The surface this minibinder covers on its target, PTS sugar transporter subunit IIA from Staphylococcaceae, is formed by helices and neighbouring loops that mix hydrophobic side chains with lysine, arginine and histidine. All structures and binding effects described here came from computation, not measurement.

Target sequence: MKHIPSNVQVVQVSPLFSEEDAHKFQTILNQKQNPILNNDALLPIDFLSVPIETDIHSTVDIFQHAERLLNQQHAISSGYIESALEREKFSSTYIGNGIAIPHGDPTKVFKSHVLMFRLQQEIAWKQHKVHLVFFLSIADKDKQVMKKIIHSIAALTEQDVKHLLKLEDEPFKQYIIDRFKE

Starting binder, 65 residues: MRRPTEEEIEELARDYAEDFGEDPEFVRDILRSIDEAYAGSPGFSLIDLEIAFSLVMRYIRERRR

In silico complex, binder last:
Amino acid sequence: MKHIPSNVQVVQVSPLFSEEDAHKFQTILNQKQNPILNNDALLPIDFLSVPIETDIHSTVDIFQHAERLLNQQHAISSGYIESALEREKFSSTYIGNGIAIPHGDPTKVFKSHVLMFRLQQEIAWKQHKVHLVFFLSIADKDKQVMKKIIHSIAALTEQDVKHLLKLEDEPFKQYIIDRFKE
Amino acid sequence: MRRPTEEEIEELARDYAEDFGEDPEFVRDILRSIDEAYAGSPGFSLIDLEIAFSLVMRYIRERRR
């Protein structure tokens, strides 16, 4: 990676829980103003949490589960998982903190999904150990939402990952949805 | 998968400058540097560019602290 000029500054802003809570409350109220839509307009991408007890031993298992789940949702065209495997071969999608983010060709996606795998036992991802996988199956039309999702995943710290691994499946899913939508 | 287009890079530069509170020219330079670094990778896509940029910004933020 090329050296970045030192004149760039990051303004550290301490998030106030009260402001964050107020924003979440506002979001909930906005959703209630459109009950006929059942909040579908606020979730253009489906988040699917794979149960933590799922038997996963390797990266191959991740891609096989992803293929099965995405086909059940009628979400992908032929060749999508193959494109994701080809992408992983060129360079790992491991991003640190025990997180991998495999993804495939967006032109082969009909309906966008984020598949979330929390692993009871870490698996090898080339030379790295992974506990948390976000399989990003995002269609071209949803690229604006994809930017926000990627940013949120990259911002997860080691402490965040430790916390996420301790949650039950439903609280985990809700935590991710709340954090990545906002 | 296909590589990012110039139009996609320009759109990302505008969006990320706003999202990260950074100068648009600085963001554009990073995005182009990443894209050039992966010029030989036929599987490198817009998603990969977004991932790489986010990781670069994480690296920068950690060092500014």

In the starting model, the binder's third helix lay across the target's Ile95, Ile101, His103, Met146 and Ile150, reaching Arg87 as well. Its first helix met the target's Gln144, Lys147 and His151.

## E50M

The interface after E50M was predicted to be far more stable. The binder's Glu50, in the third helix, had rested against the target's Lys147 and Ile150 without forming a salt bridge. Methionine kept both contacts and added Met146, while the binder resettled and its Ile47 reached the target's Pro106. A flexible, nonpolar side chain probably suited this greasy patch better than a carboxylate, which is costly to withdraw from water. This became the best design so far.

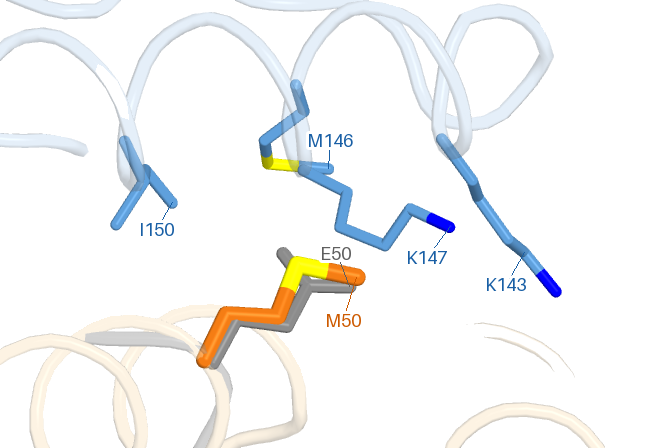
E50M beside the target's Met146, Lys147 and Ile150, with the old side chain gray, the new one orange and target residues blue. Only one of the repeated predictions is pictured each time, with dashes for its possible hydrogen bonds; the text follows the consensus of the predictions, so the two can differ.

## M50W

With M50W, the modelled interaction was severely undermined. Tryptophan touched the same three target residues and even hydrogen-bonded to the backbone of Lys147. However, the binder moved, and its Asp15 and Tyr16 lost their packing against Lys147, while its Asp19 lost a salt bridge to it. The rigid ring was probably too bulky to fit without displacing the first helix. Met50 stayed.

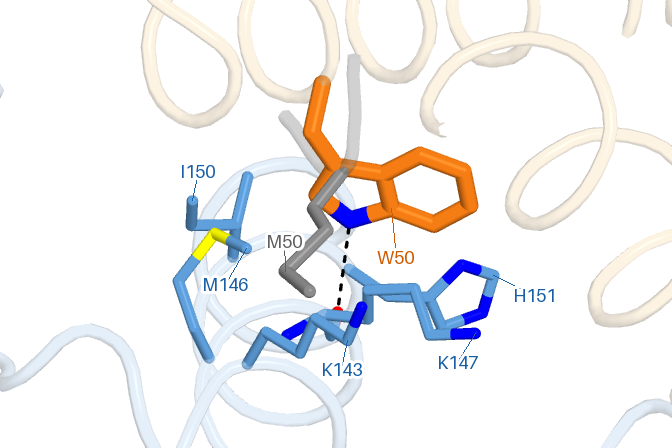
M50W with the target's Met146, Lys147, Ile150 and His151.

## R63A

The R63A change left predicted affinity about the same. Neither arginine nor alanine at this position, late in the binder's third helix, held a lasting target contact. A small rearrangement of contacts elsewhere, around the target's Lys147 and Pro106, cost some packing but made no evident difference. The mutation was not kept.

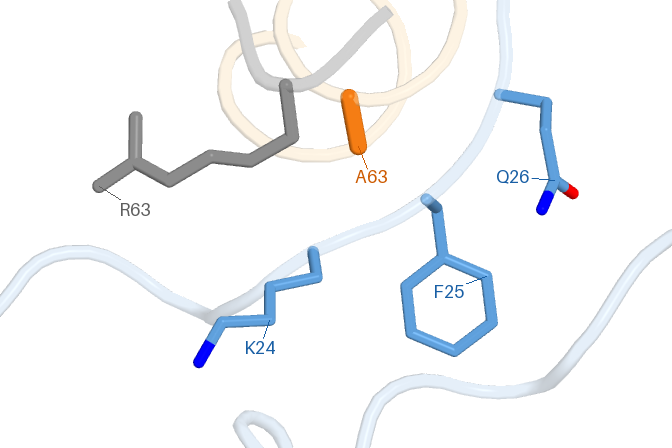
R63A with the target's Lys24, Phe25 and Gln26.

## R63Q

For R63Q, computed binding held steady against the best design so far. Glutamine made no persistent contact either, although the binder's placement changed. Charged, small and neutral polar residues had now performed alike here, and Arg63 remained.

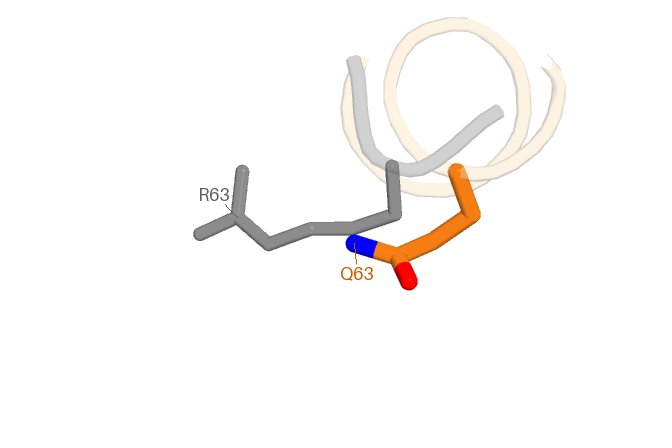
R63Q, with no target residue close enough to draw.

## E36A

After E36A, the interface was predicted to be as stable as before. Position 36, in the binder's second helix, did not engage the target with either side chain. The binder's Asp15 lost its packing against the target's Lys147, apparently at little cost. Glu36 was retained.

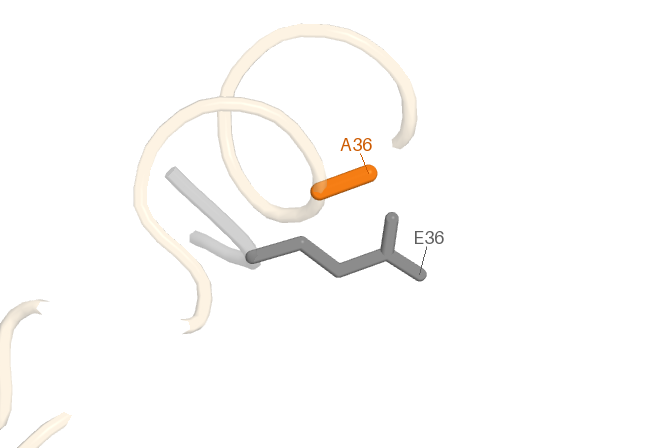
E36A, with no target residue near enough to show.

## R58Y

Due to R58Y, the predicted interaction was weakened. From the binder's third helix, Arg58 had hydrogen-bonded to the backbone of the target's Ile95 and Ala154. Tyrosine replaced those bonds with a contact to Ala155, and the binder shifted, again loosening its Asp15 from the target's Lys147. Arginine's long reach and multiple donors suit exposed backbone carbonyls, which a stiff ring with one hydroxyl probably could not serve as well. Arg58 stayed.

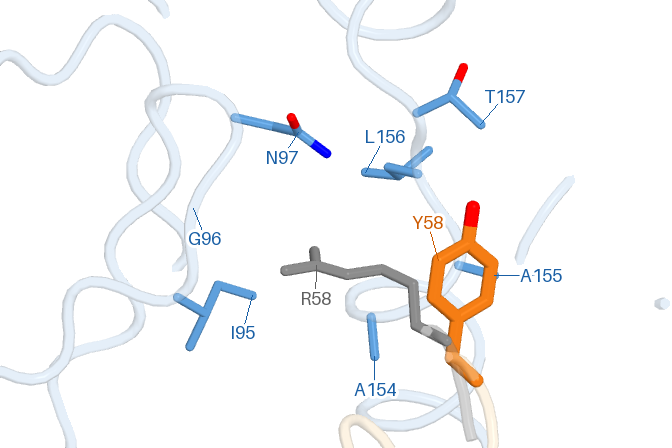
R58Y with the target's Ile95, Gly96, Ala154 and Ala155.

## S54E

Within the binder, S54E increased predicted affinity for the target. Ser54, a turn along the helix from Met50, had only grazed the target's Ile150, His151 and Ala154. Glutamate hydrogen-bonded to His151 and lay against both it and Ala154. Its extra length seems to have bridged a gap, outweighing the loss of packing between the binder's Asp15 and the target's Lys147 as the complex adjusted. The best design so far now carried E50M+S54E.

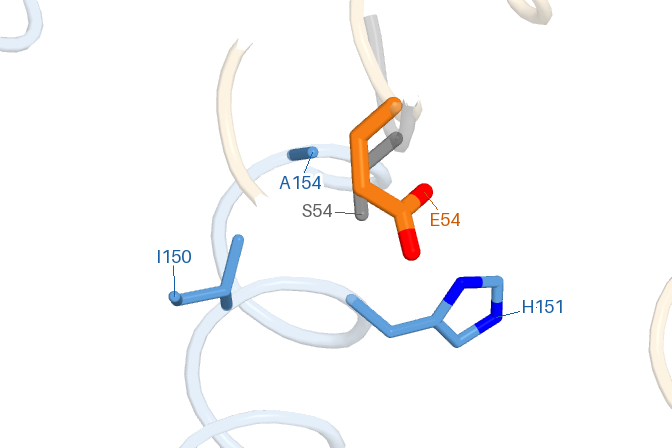
S54E with the target's Ile150, His151 and Ala154.

## D15E

Modelled binding was essentially level after D15E. Like the aspartate before it, this first-helix glutamate hydrogen-bonded to the target's Gln144 and formed a salt bridge with Lys147. The binder moved and its Met50 lost touch with the target's Met146, but either acid evidently could do the job. Asp15 was kept.

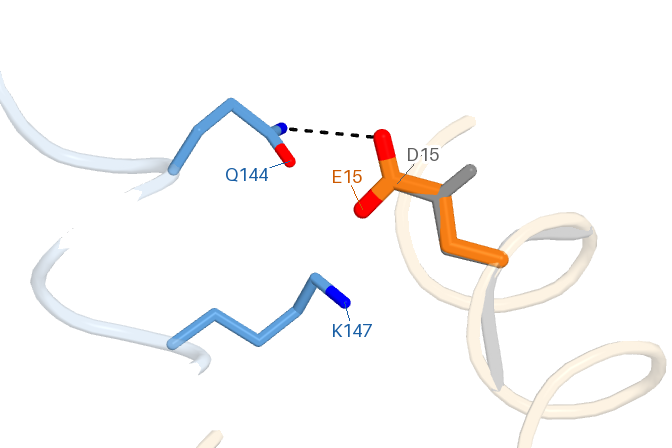
D15E with the target's Gln144 and Lys147.

## S41Q

The interface with S41Q was expected to be about equally stable. Ser41, in a binder loop, had no regular partner, whereas glutamine reached the target's Phe90. A flexible polar side chain touching a ring may gain too little to repay its lost mobility. The mutation was not carried forward.

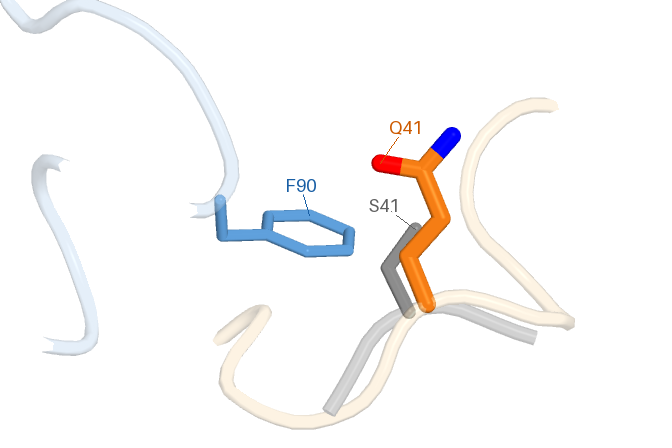
S41Q with the target's Phe90.

## E54T

E54T undermined the computed interaction. Threonine gave up the hydrogen bond to the target's His151 and only brushed Ile150, His151 and Ala154, much as serine had. A new contact between the binder's Met50 and the target's Lys143 did not compensate. Both short hydroxyl side chains had fallen behind glutamate, supporting the idea that reach mattered. Glu54 stayed.

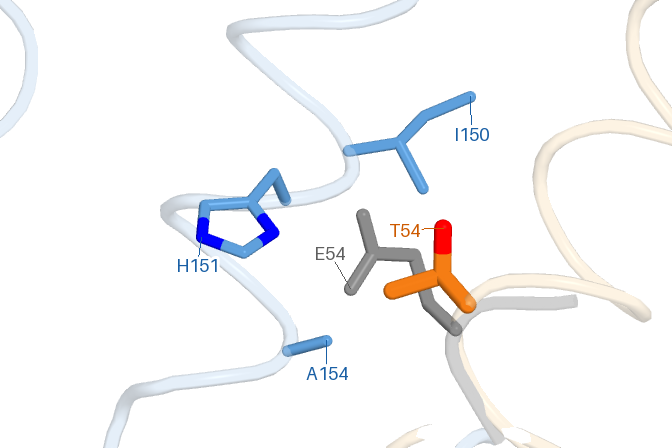
E54T with the target's Ile150, His151 and Ala154.

## R65Q

The R65Q change did not appreciably alter predicted affinity. The binder sat somewhat differently, but its C-terminal residue formed no stable target contact as either arginine or glutamine. Arg65 remained.

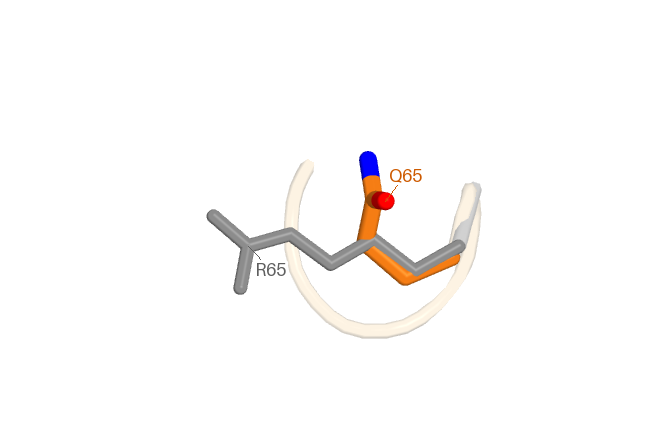
R65Q, with no target residue within drawing range.

## V56A

With V56A, predicted binding matched that of the best design so far. Although Val56 belonged to the binder's third helix, it did not engage the target, and neither did alanine. The binder repositioned without clear benefit, so valine was retained.

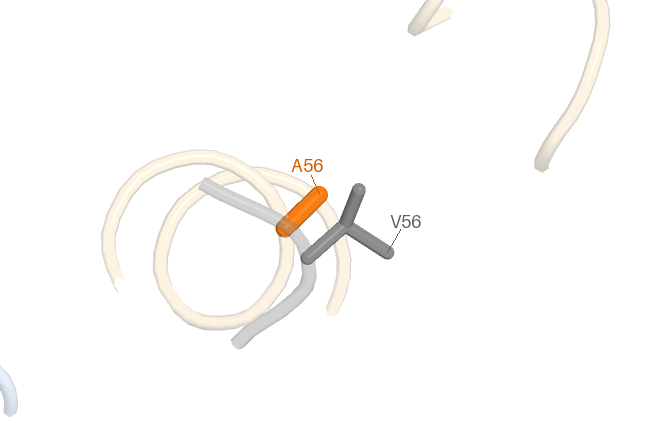
V56A, with no target residue close enough to appear.

## E7A

After E7A, the modelled interface was about as stable as before. Neither side chain at this spot, early in the binder's first helix, had a consistent target partner. The binder's Met50 lost contact with the target's Met146, again without an evident penalty. Glu7 stayed.

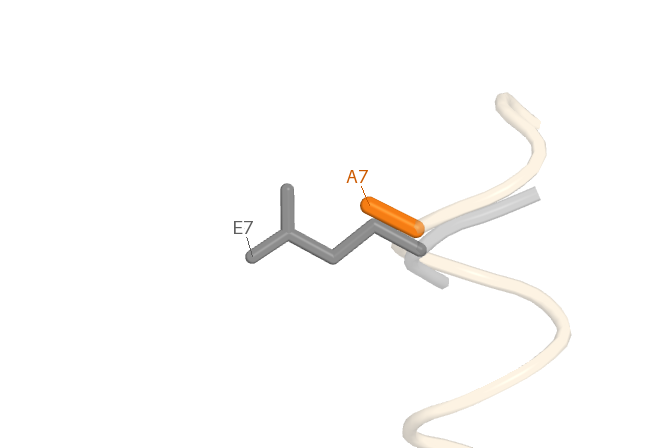
E7A, with no target residue near enough to draw.

## D48R

Due to D48R, the predicted interaction was badly weakened. Asp48, in the binder's third helix, had nestled against the target's Arg87, forming a salt bridge with it and a hydrogen bond with His103. Arginine lost these and put a positive charge beside Arg87, probably causing repulsion. The binder shifted, gaining some packing at the target's Phe90 and Lys147 but breaking the salt bridge from its Asp15 to Lys147. The mutation was dropped.

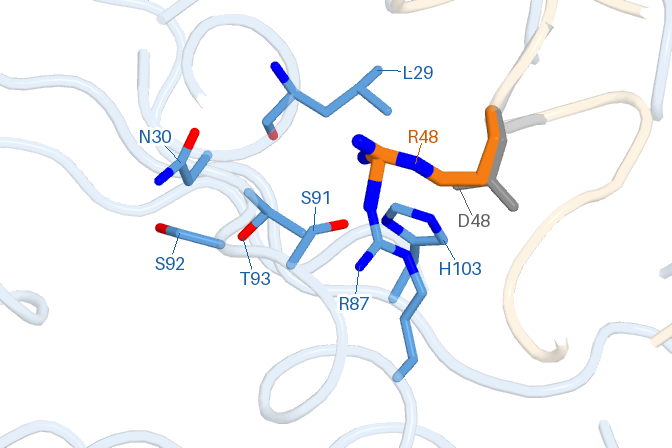
D48R with the target's Arg87, Ser91, Ser92, Thr93 and His103.

## M50V

M50V left computed affinity roughly unchanged. Valine still touched the target's Met146, Lys147 and Ile150, although the binder's Asp19 lost its salt bridge to Lys147 and its Glu54 no longer met the target's Ala154. The patch thus seemed to want a modestly sized nonpolar residue, rather than methionine in particular. Met50 was kept.

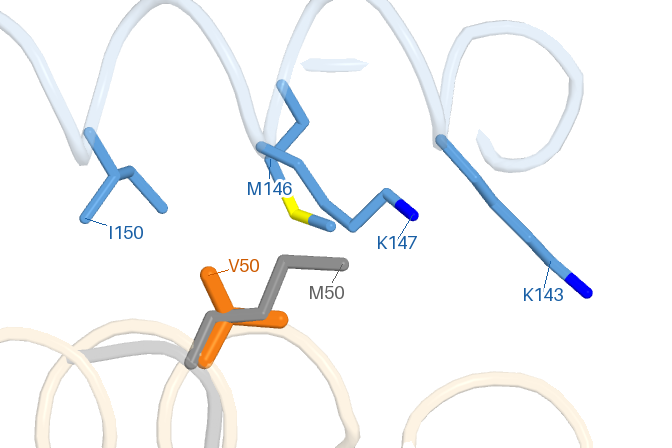
M50V with the target's Met146, Lys147 and Ile150.

## D48N

Predicted binding deteriorated sharply with D48N. Asparagine still lay against the target's Arg87, but the salt bridge and the hydrogen bond to His103 disappeared. The binder's Met1 and Asp15 also lost links to the target's Pro106 and Gln144, respectively. Because asparagine is nearly aspartate's size and introduces no like charge, the result suggests that the carboxylate itself mattered. Asp48 stayed.

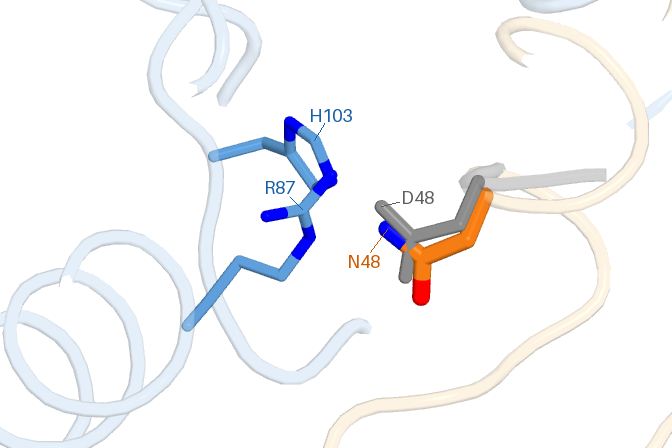
D48N with the target's Arg87 and His103.

## The design and its target

The best design overall carried E50M+S54E. It had a confidently modelled interface and was predicted to bind far better than the starting binder.

Final sequence: MRRPTEEEIEELARDYAEDFGEDPEFVRDILRSIDEAYAGSPGFSLIDLMIAFELVMRYIRERRR

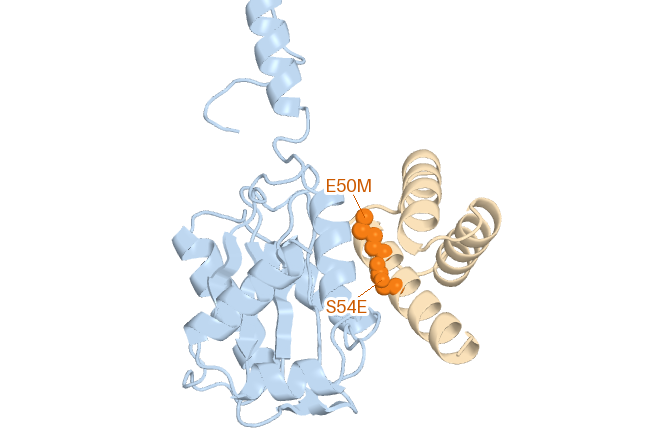
The whole final complex, with the target pale blue, the binder pale orange and the side chains changed by E50M+S54E as orange spheres.

The predictions favor a binder whose third helix combines a nonpolar centre with well-placed polar anchors. At binder position 48, they favor aspartate facing the target's Arg87 and His103. At 50, they favor methionine or valine against Met146, Lys147 and Ile150. Glutamate at 54 reaches the target's His151, and arginine at 58 bonds to the backbone of Ile95 and Ala154. In the first helix, either acid at 15 serves the target's Gln144 and Lys147. The binder's Ile47, Ile51 and Leu55 add hydrophobic contact, though they were never varied.

Changes at binder positions 7, 36, 41, 56, 63 and 65 offered no clear predicted gain. The models argue against neutralizing or reversing the charge at 48, placing glutamate or a bulky ring at 50, shortening 54 to serine or threonine, and trading the backbone hydrogen bonds at 58 for an aromatic contact.